# Nanobody mutations against a PadR-family transcription regulator

The target is the Transcription regulator PadR N-terminal domain-containing protein from Alphaproteobacteria.

Target sequence: MDIAAWQTQLRKGAAELAVLSVLGRGERYGLQLLHAVNAAGELVTEGGLYPLLSRLEKSGRIAARWDVPATGNPRKFYTLTDEGRRLAAEMRAGWIAFRTTIATIVEQEDEHGA

Starting nanobody, numbered sequentially along the chain: QVQLVESGGGSVQAGGSLRLSCAASGYVSSIPAIAWFRQAPGKGDERVAVINRESGLTNYADSVKGRFTISQDNAKNTVYLQMNSLKPEDTALYYCASLGERGLDHVFQNWGQGTQVTVSS

This is the structural model for those sequences.
């Protein structure tokens, strides 16, 4: 597996948690969410984000509402549901444990095990 | 898959009223919003009214606010535009469209053929 394919799998594994975490801090419309998720580095493409949002909505982890002004672009705003909040909390805890495990191995320090 | 058909246009004197209908057929249960547009001779399209079918919220262009009312009858899958206090500048082809998704883009689609409204001074 080349480095680009490996990095793609990492981004795919993290993208859902990132989206749920941003929405945990307030509602966003799609492009606003794309910008927020990618603010610290390119995590997801626009083409990858839309299918993820669709899946999360269908599974009841996020909800959507339409804002349709008299002029200008309609926007679909996303919010985190109660189920989405519960999942995000579990995913965050799992991520922290995973990060700690990998860091201990990769950084090769016995005293880093905490 | 979704078809929209307008009716109710015609000629009326200034100050008069008309009610337009936009009948929806096909796969209509997932449509989040329907809007009325108009195109006057020599002008571009103007979105005049929109109804969010999920929330019931409505929005209007400033040019028609207070005079036009959009409403829906979900049993008939029909959206109405009640136009009161009509002015000659309201003369236009009126048509409806449904809101859809195209990725993160949100576009009006499934345009009807339109119904002519003519307001005489």
């Amino acid at each position: 597996m080349d480095i680009a394919a490996w990095q793609t799998q990492l981004r795919k594994g993290a993208a859902e948690l990132a989206v749920l975490s941003v929405l945990g801090r307030g509602e966003r419309y799609g492009l606003q969410l794309l910008h927020a998720v990618n603010a610290a580095g390119e995590l997801v493409t626009e083409g990858g984000l839309y299918p993820l949002l669709s899946r999360l909505e269908k599974s009841g982890r996020i909800a959507a509402r339409w804002d349709v002004p008299a002029t200008g672009n309609p926007r679909k705003f996303y919010t985190l549901t109660d189920e989405g909040r519960r999942l995000a909390a579990e995913m965050r805890a799992g991520w922290i444990a995973f990060r700690t495990t990998i860091a201990t191995i990769v950084e090769q320090e016995d005293e880093h095990g905490a | 898959q979704v078809q929209l058909v307008e009716s109710g246009g015609g000629s009326v004197q200034a100050g008069g009223s008309l009610r337009l209908s936009c009948a929806a057929s096909g796969y209509v249960s997932s449509i989040p919003a329907i809007a009325w547009f108009r195109q006057a001779p020599g002008k571009g399209d103007e979105r005049v009214a929109v109804i969010n079918r999920e929330s019931g919220l409505t929005n209007y262009a400033d040019s028609v606010k207070g005079r036009f009312t959009i409403s829906q009858d979900n049993a008939k899958n029909t959206v109405y535009l009640q136009m009161n206090s009509l002015k000659p500048e309201d003369t236009a082809l009126y048509y409806c469209a449904s809101l859809g998704e195209r990725g993160l883009d949100h576009v009006f689609q499934n345009w009807g053929q339109g119904t002519q409204v003519t307001v005489s001074s």

All structures and binding effects described here are computed with a model, and none has been measured.

## 1. Mutant P32Y, E101P, G103I, L104A

With P32Y in CDR1 and E101P, G103I and L104A in CDR3, the nanobody is predicted to bind worse than the starting design, our first baseline. The model cannot place either version reliably on the target, so there are no contacts to explain the difference.

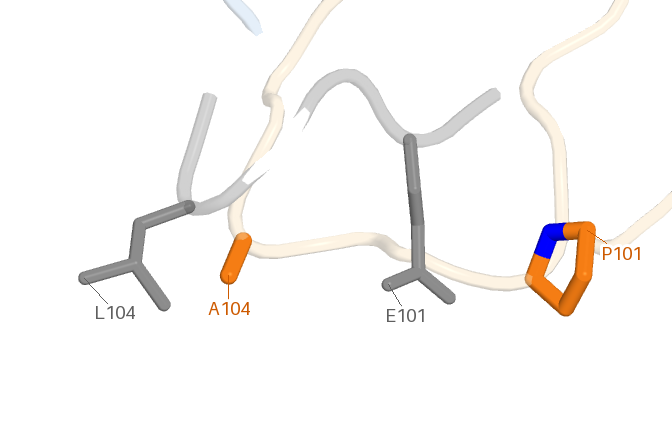
L104A and E101P with the old binder overlaid on the new pose, old side chains gray and new ones orange; target residues, blue in the close-ups, are too distant to appear here. In every panel, a dashed line is a polar contact in that particular model; the discussion ignores those that don't recur across predictions.

## 2. Mutant E54N, H106Y

Combining E54N in CDR2 with H106Y in CDR3 reduces predicted binding. One mutation removes a negative charge and the other enlarges an aromatic ring, but the binding position remains uncertain and neither can be singled out.

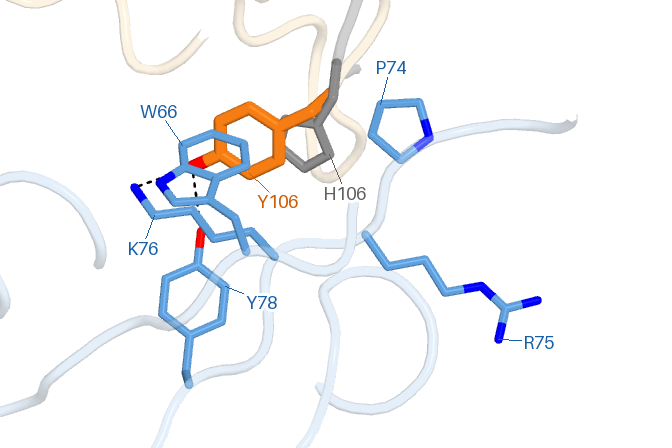
H106Y with target residues Trp66, Pro74, Arg75, Lys76 and Tyr78.

## 3. Mutant P32F, L99I

The pair P32F (CDR1) and L99I (CDR3) comes out behind in the prediction. Phenylalanine adds bulk and isoleucine moves a branch closer to the backbone, yet without a dependable pose we cannot say which matters.

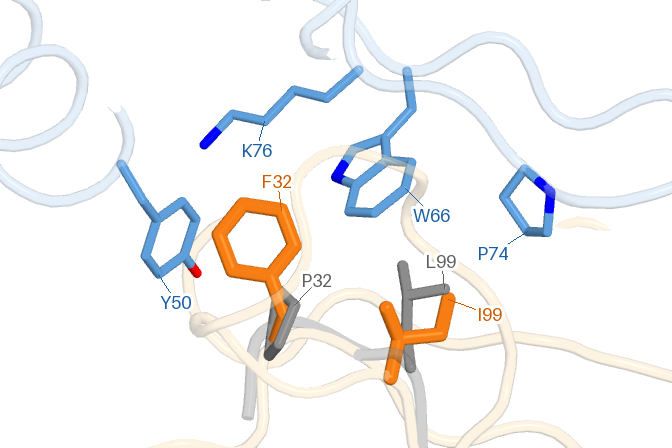
L99I and P32F with target Tyr50, Trp66, Pro74 and Lys76, the old binder overlaid on the new pose.

## 4. Mutant L104I

On its own, L104I is predicted to impair binding. The two side chains are isomers, which suggests that shape matters at this CDR3 position, although neither complex is defined well enough to show how.

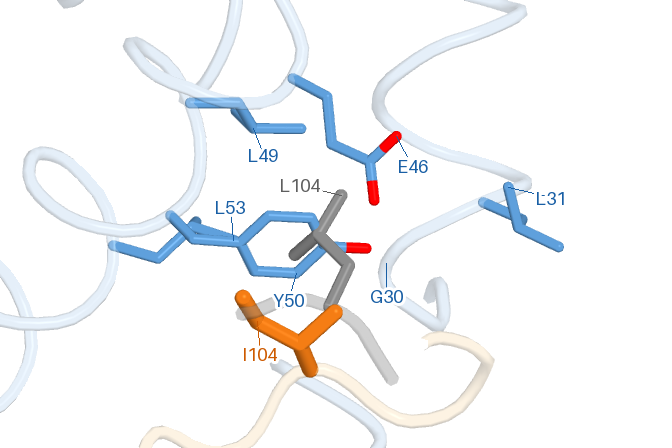
L104I with target Gly30, Leu31, Glu46, Leu49, Tyr50 and Leu53.

## 5. Mutant N52L

Predicted affinity increases with N52L in CDR2. The model now settles on a pose, in which the binder's Leu52 rests against the target's strand residue Trp66 and loop residue Val68. A hydrocarbon side chain probably suits this nonpolar surface better than asparagine's amide, which is costly to bury without hydrogen-bond partners. This mutant becomes the baseline.

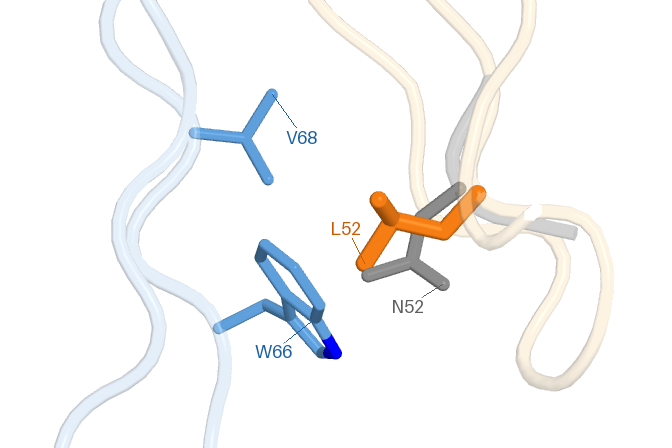
N52L with target Trp66 and Val68, the old binder overlaid on the new pose.

## 6. Mutant D105I

D105I in CDR3 leaves predicted binding essentially unchanged. Both aspartate and isoleucine only graze the target's helix residue Leu31, so the added hydrophobic surface seems to find little to cover. The baseline keeps Asp105.

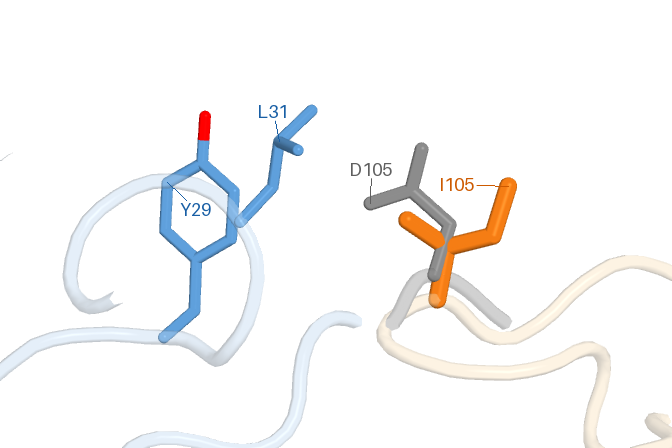
D105I with target Tyr29 and Leu31.

## 7. Mutant G103N, L104W, D105S, F108W

Together, the CDR3 mutations G103N, L104W, D105S and F108W are predicted to bind worse. In the baseline, the binder's Leu104 nestles among target Gly30, Leu34, Glu46, Leu49 and Tyr50, and its backbone hydrogen-bonds to Glu46. Tryptophan loses that bond along with Gly30 and Leu34, perhaps because its broad ring fits poorly into this helical site.

The binder's Asn103 and Ser105 also give up faint contacts with target Glu46 and Leu31, respectively. Trp108 stays against target Pro74 and adds a hydrogen bond to target Asn73, but the set as a whole is discarded.

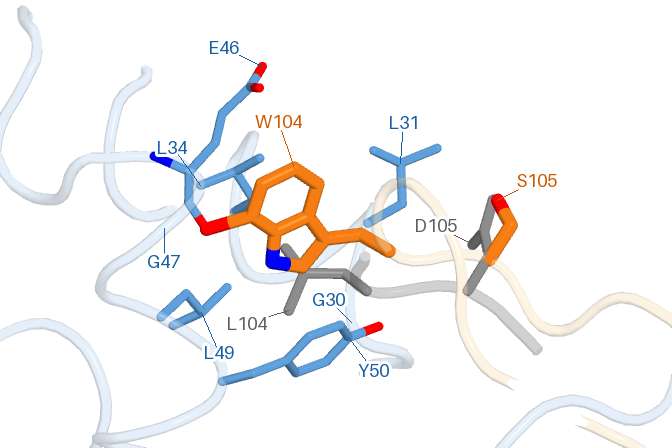
L104W and D105S with target Gly30, Leu31, Leu34, Glu46, Gly47, Leu49 and Tyr50.

## 8. Mutant P32T, L57Y, G103Y, F108L

Predicted affinity decreases sharply with P32T, L57Y, G103Y and F108L, and the pose becomes unreliable. In the baseline, the binder's Pro32, Leu57 and Phe108 lie against target Trp66, Val68 and Pro74, respectively, while Gly103 brushes target Glu46. Reshaping these nonpolar contacts, or putting a ring where glycine was, could disturb the fit, but the effects cannot be separated.

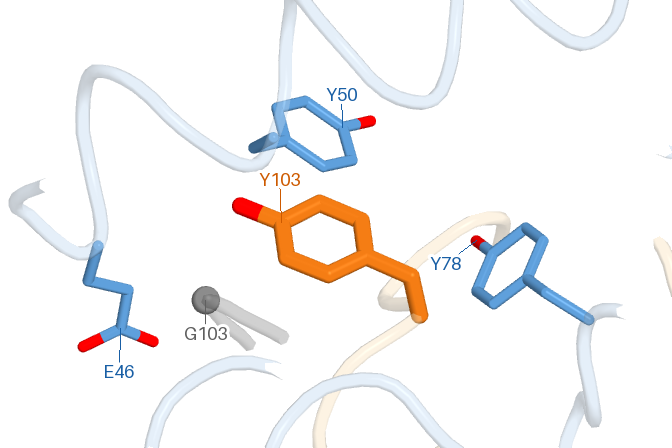
G103Y with target Glu46, Tyr50 and Tyr78, the mutant overlaid on the earlier design's pose.

## 9. Mutant A33I, S55T, E101D, D105I

The combination of A33I, S55T, E101D and D105I is predicted to improve binding. In CDR1, Ala33 had no lasting contact, whereas Ile33 reaches target Trp66 and Pro74. In CDR3, Glu101 lay against target Tyr50 and hydrogen-bonded to it. The shorter Asp101 bonds to Tyr50 through a backbone interaction, touches target Trp66 and forms a salt bridge with target Lys76.

The binder's Ile105 now sits firmly on target Leu31, Thr55 stays clear of the target, and Leu104 loses its backbone bond to target Glu46. The added nonpolar contact and the charge pair are plausible causes of the gain, though neither is isolated, and D105I alone was neutral earlier. All four mutations enter the baseline.

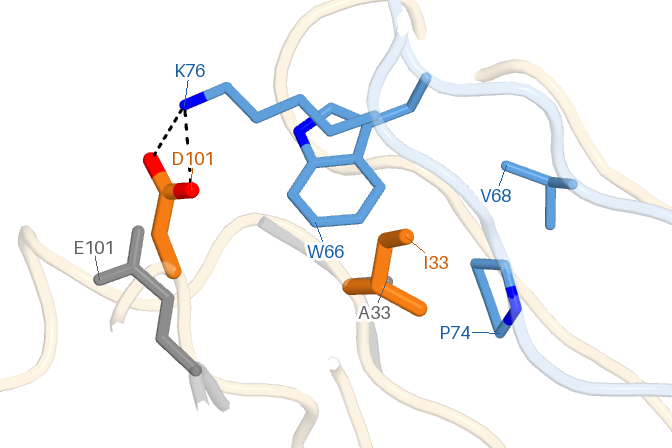
E101D and A33I with target Trp66, Val68, Pro74 and Lys76, the old binder overlaid on the new pose.

## 10. Mutant I105D, H106Y, V107E, F108W

Predicted binding is reduced by I105D, H106Y, V107E and F108W. Restoring the binder's Asp105 gives up the contact with target Leu31 and puts a negative charge near target Glu46. Repulsion may contribute, although aspartate and isoleucine were interchangeable in mutant 6. The binder's Glu107 loses valine's light touch on target Asn73, and Leu52 slips off target Val68.

The binder's Tyr106 keeps histidine's contacts with target Trp66 and Lys76 and adds a hydrogen bond to target Tyr78. Trp108 holds on to target Pro74, and Leu104 regains its bond to target Glu46. Extra hydrogen bonds evidently do not guarantee a better prediction, and the baseline stands.

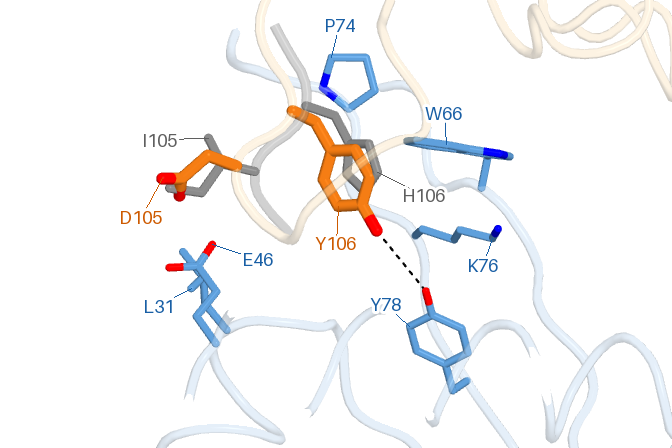
H106Y and I105D with target Leu31, Glu46, Trp66, Pro74, Lys76 and Tyr78.

## 11. Mutant L52R, L99Q, D101V, L104I

With L52R, L99Q, D101V and L104I, the nanobody is predicted to bind much worse, and no trustworthy pose remains. The binder's Leu52 and Leu99 both covered target Trp66, and their replacements are charged or polar. Val101 cannot form a salt bridge with target Lys76, and Ile104 changes the shape offered to the target's helices. Any of these could contribute.

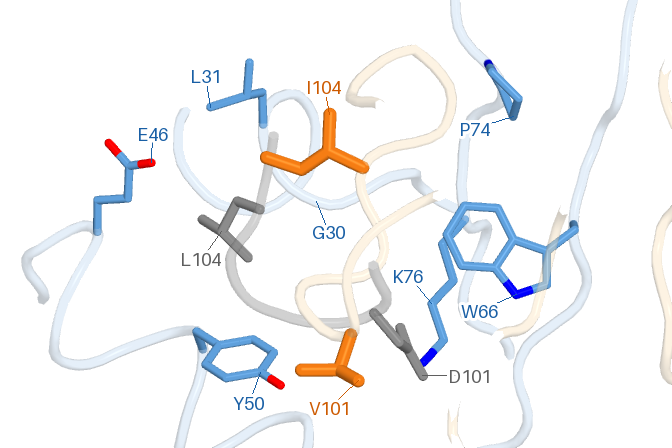
L104I and D101V with target Gly30, Leu31, Glu46, Tyr50, Trp66, Pro74 and Lys76, the mutant overlaid on the earlier design's pose.

## 12. Mutant L99H

The single mutation L99H comes out far behind in the prediction. The binder's Leu99 touches both Trp66 and Pro74 of the target, while histidine keeps only Trp66, and the binder's Asp101 loses its own contact with that ring.

New contacts do not compensate: binder Ile33 reaches target Val68, and Asp101 and Leu104 gain hydrogen bonds to target Tyr50 and Glu46, respectively. The site seems to need both leucine's nonpolar character and its shape, consistent with the setbacks of the mutants carrying glutamine or isoleucine here.

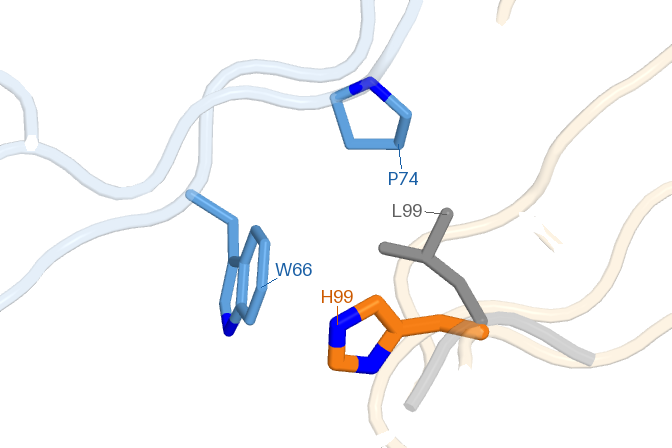
L99H with target Trp66 and Pro74.

## 13. Mutant I33L

I33L is predicted to impair binding. Leucine keeps isoleucine's contacts with target Trp66 and Pro74 and also reaches target Val68. In CDR2, however, the binder's Leu52 loses Val68 and Asn59 loses target Pro69. The different branching may displace these neighbors, so a residue can gain a contact while the interface as a whole suffers. Ile33 stays.

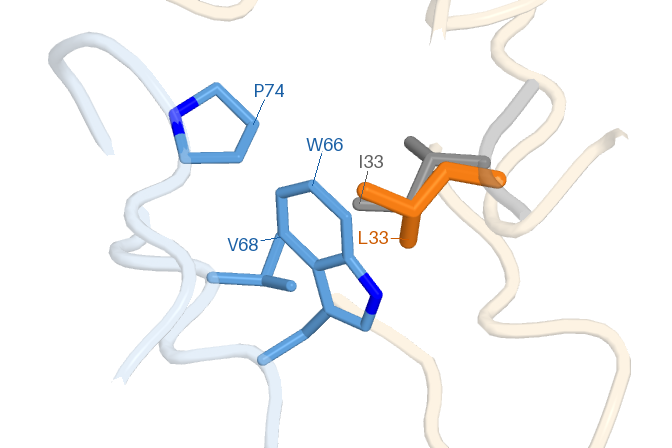
I33L with target Trp66, Val68 and Pro74.

## 14. Mutant R102T, V107T

Predicted binding is improved by R102T and V107T in CDR3. Before and after, binder position 102 only skims target Tyr50 and position 107 only skims target Asn73, so the contacts do not explain the gain. Both threonines pass into the baseline.

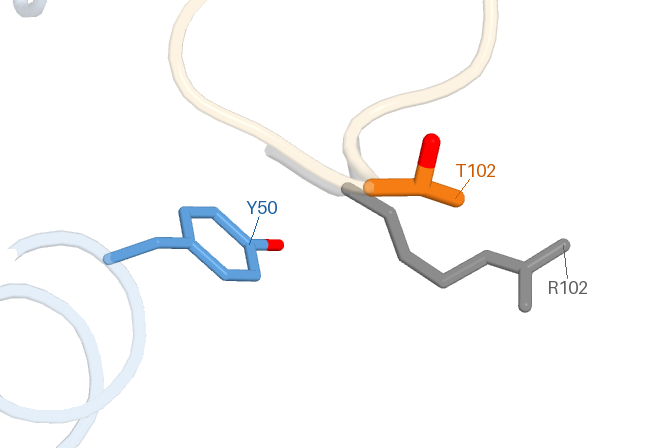
R102T with target Tyr50.

## 15. Mutant P32V, G100H, T102H, Q109E

The set P32V, G100H, T102H and Q109E comes out ahead in the prediction. The binder's Val32 lies against target Trp66 as proline did, and His102 remains at the fringe of target Tyr50. Binder positions 100 and 109 make no persistent contact in either version, and Asp101 loses some close packing with target Lys76 while keeping the salt bridge.

The contacts again offer no clear reason, though an effect on loop conformation is possible. This mutant is the new baseline.

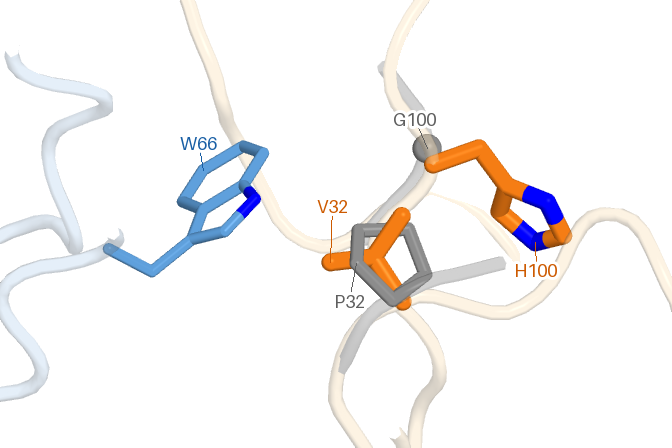
P32V and G100H with target Trp66.

## 16. Mutant L52F, L99K, L104R, H106A

A large drop in predicted affinity follows L52F, L99K, L104R and H106A, and the model no longer finds a convincing pose. The binder's Leu52, Leu99 and His106 all bordered target Trp66, and they become bulkier, charged and shorter, respectively. Arg104 puts another charge in place of the leucine that fitted against the target's helices. Burying these charges is probably unfavorable, but no mutation is isolated.

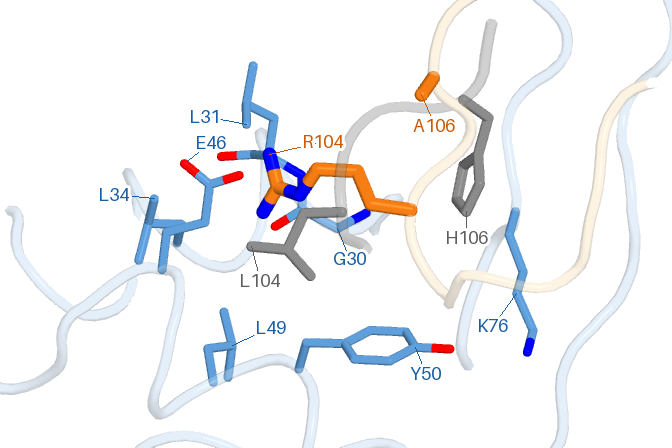
L104R and H106A with target Gly30, Leu31, Leu34, Glu46, Leu49, Tyr50 and Lys76, the mutant overlaid on the earlier design's pose.

## 17. Mutant L57K, G103I, L104I, F108L

Predicted binding is greatly reduced with L57K, G103I, L104I and F108L. The binder's Lys57 loses leucine's contact with target Val68, and Leu108 fails to hold target Pro74 as phenylalanine did. Ile104 stays at the helical site but trades target Leu34 for Leu53, while Ile103 only brushes target Glu46 and Tyr50.

The binder's Asn59 also leaves target Pro69, and Asp101 loses a hydrogen bond to target Tyr50. The decline may reflect these losses together.

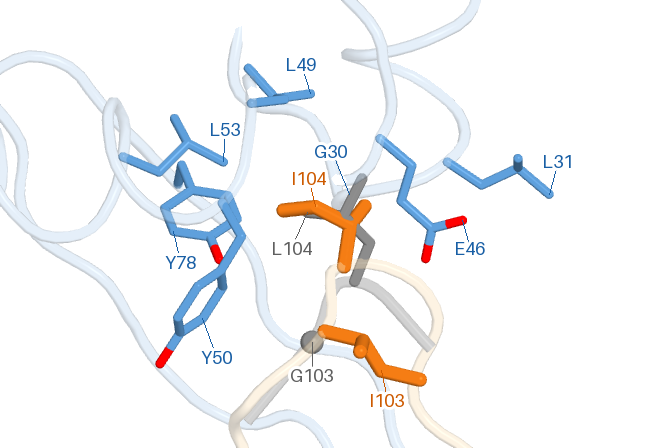
L104I and G103I with target Gly30, Leu31, Glu46, Leu49, Tyr50, Leu53 and Tyr78.

## What the predictions favor

The best design is mutant 15, which has a confidently modelled interface and is predicted to bind far better than the start. It carries P32V, A33I, N52L, S55T, G100H, E101D, R102H, D105I, V107T and Q109E.

Final sequence: QVQLVESGGGSVQAGGSLRLSCAASGYVSSIVIIAWFRQAPGKGDERVAVILRETGLTNYADSVKGRFTISQDNAKNTVYLQMNSLKPEDTALYYCASLHDHGLIHTFENWGQGTQVTVSS

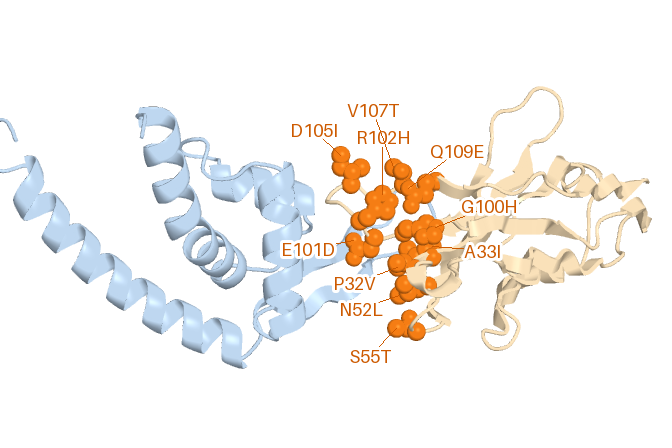
The whole final complex, with the target pale blue, the binder pale orange and the side chains that differ from the start as orange spheres.

The predictions favor a close-fitting, mostly aliphatic cover for the target's Trp66 and Pro74. The binder's Val32, Ile33, Leu52, Leu99 and His106 surround Trp66, while Ile33, Leu99 and Phe108 meet Pro74. Single mutations give the firmest evidence: leucine is preferred over asparagine at 52 and over histidine at 99, and isoleucine over leucine at 33.

Along the adjoining target loop, the binder's Val50 and Leu57 give Val68 nonpolar partners. Polar side chains serve the loop's backbone, with binder Asn59 hydrogen-bonding to Val68 and framework Arg47 to Pro69, Ala70 and Gly72. Binder positions 47, 50 and 59 were never varied, so their roles rest on the modelled structure alone.

At the target's helices, the favored residue is the binder's Leu104, set among Gly30, Leu34, Glu46, Leu49 and Tyr50, with Ile105 beside it on target Leu31. The binder's Asp101 links the two regions by hydrogen-bonding to target Tyr50 and pairing with target Lys76.

The predictions disfavor polar or charged replacements for binder leucines 52, 57, 99 and 104, as well as larger residues at Gly103 and substitutes for Phe108, though most of these were tried only in combination. Hydrophobicity alone is not enough, since even exchanging leucine and isoleucine at 33 or 104 lowers predicted binding.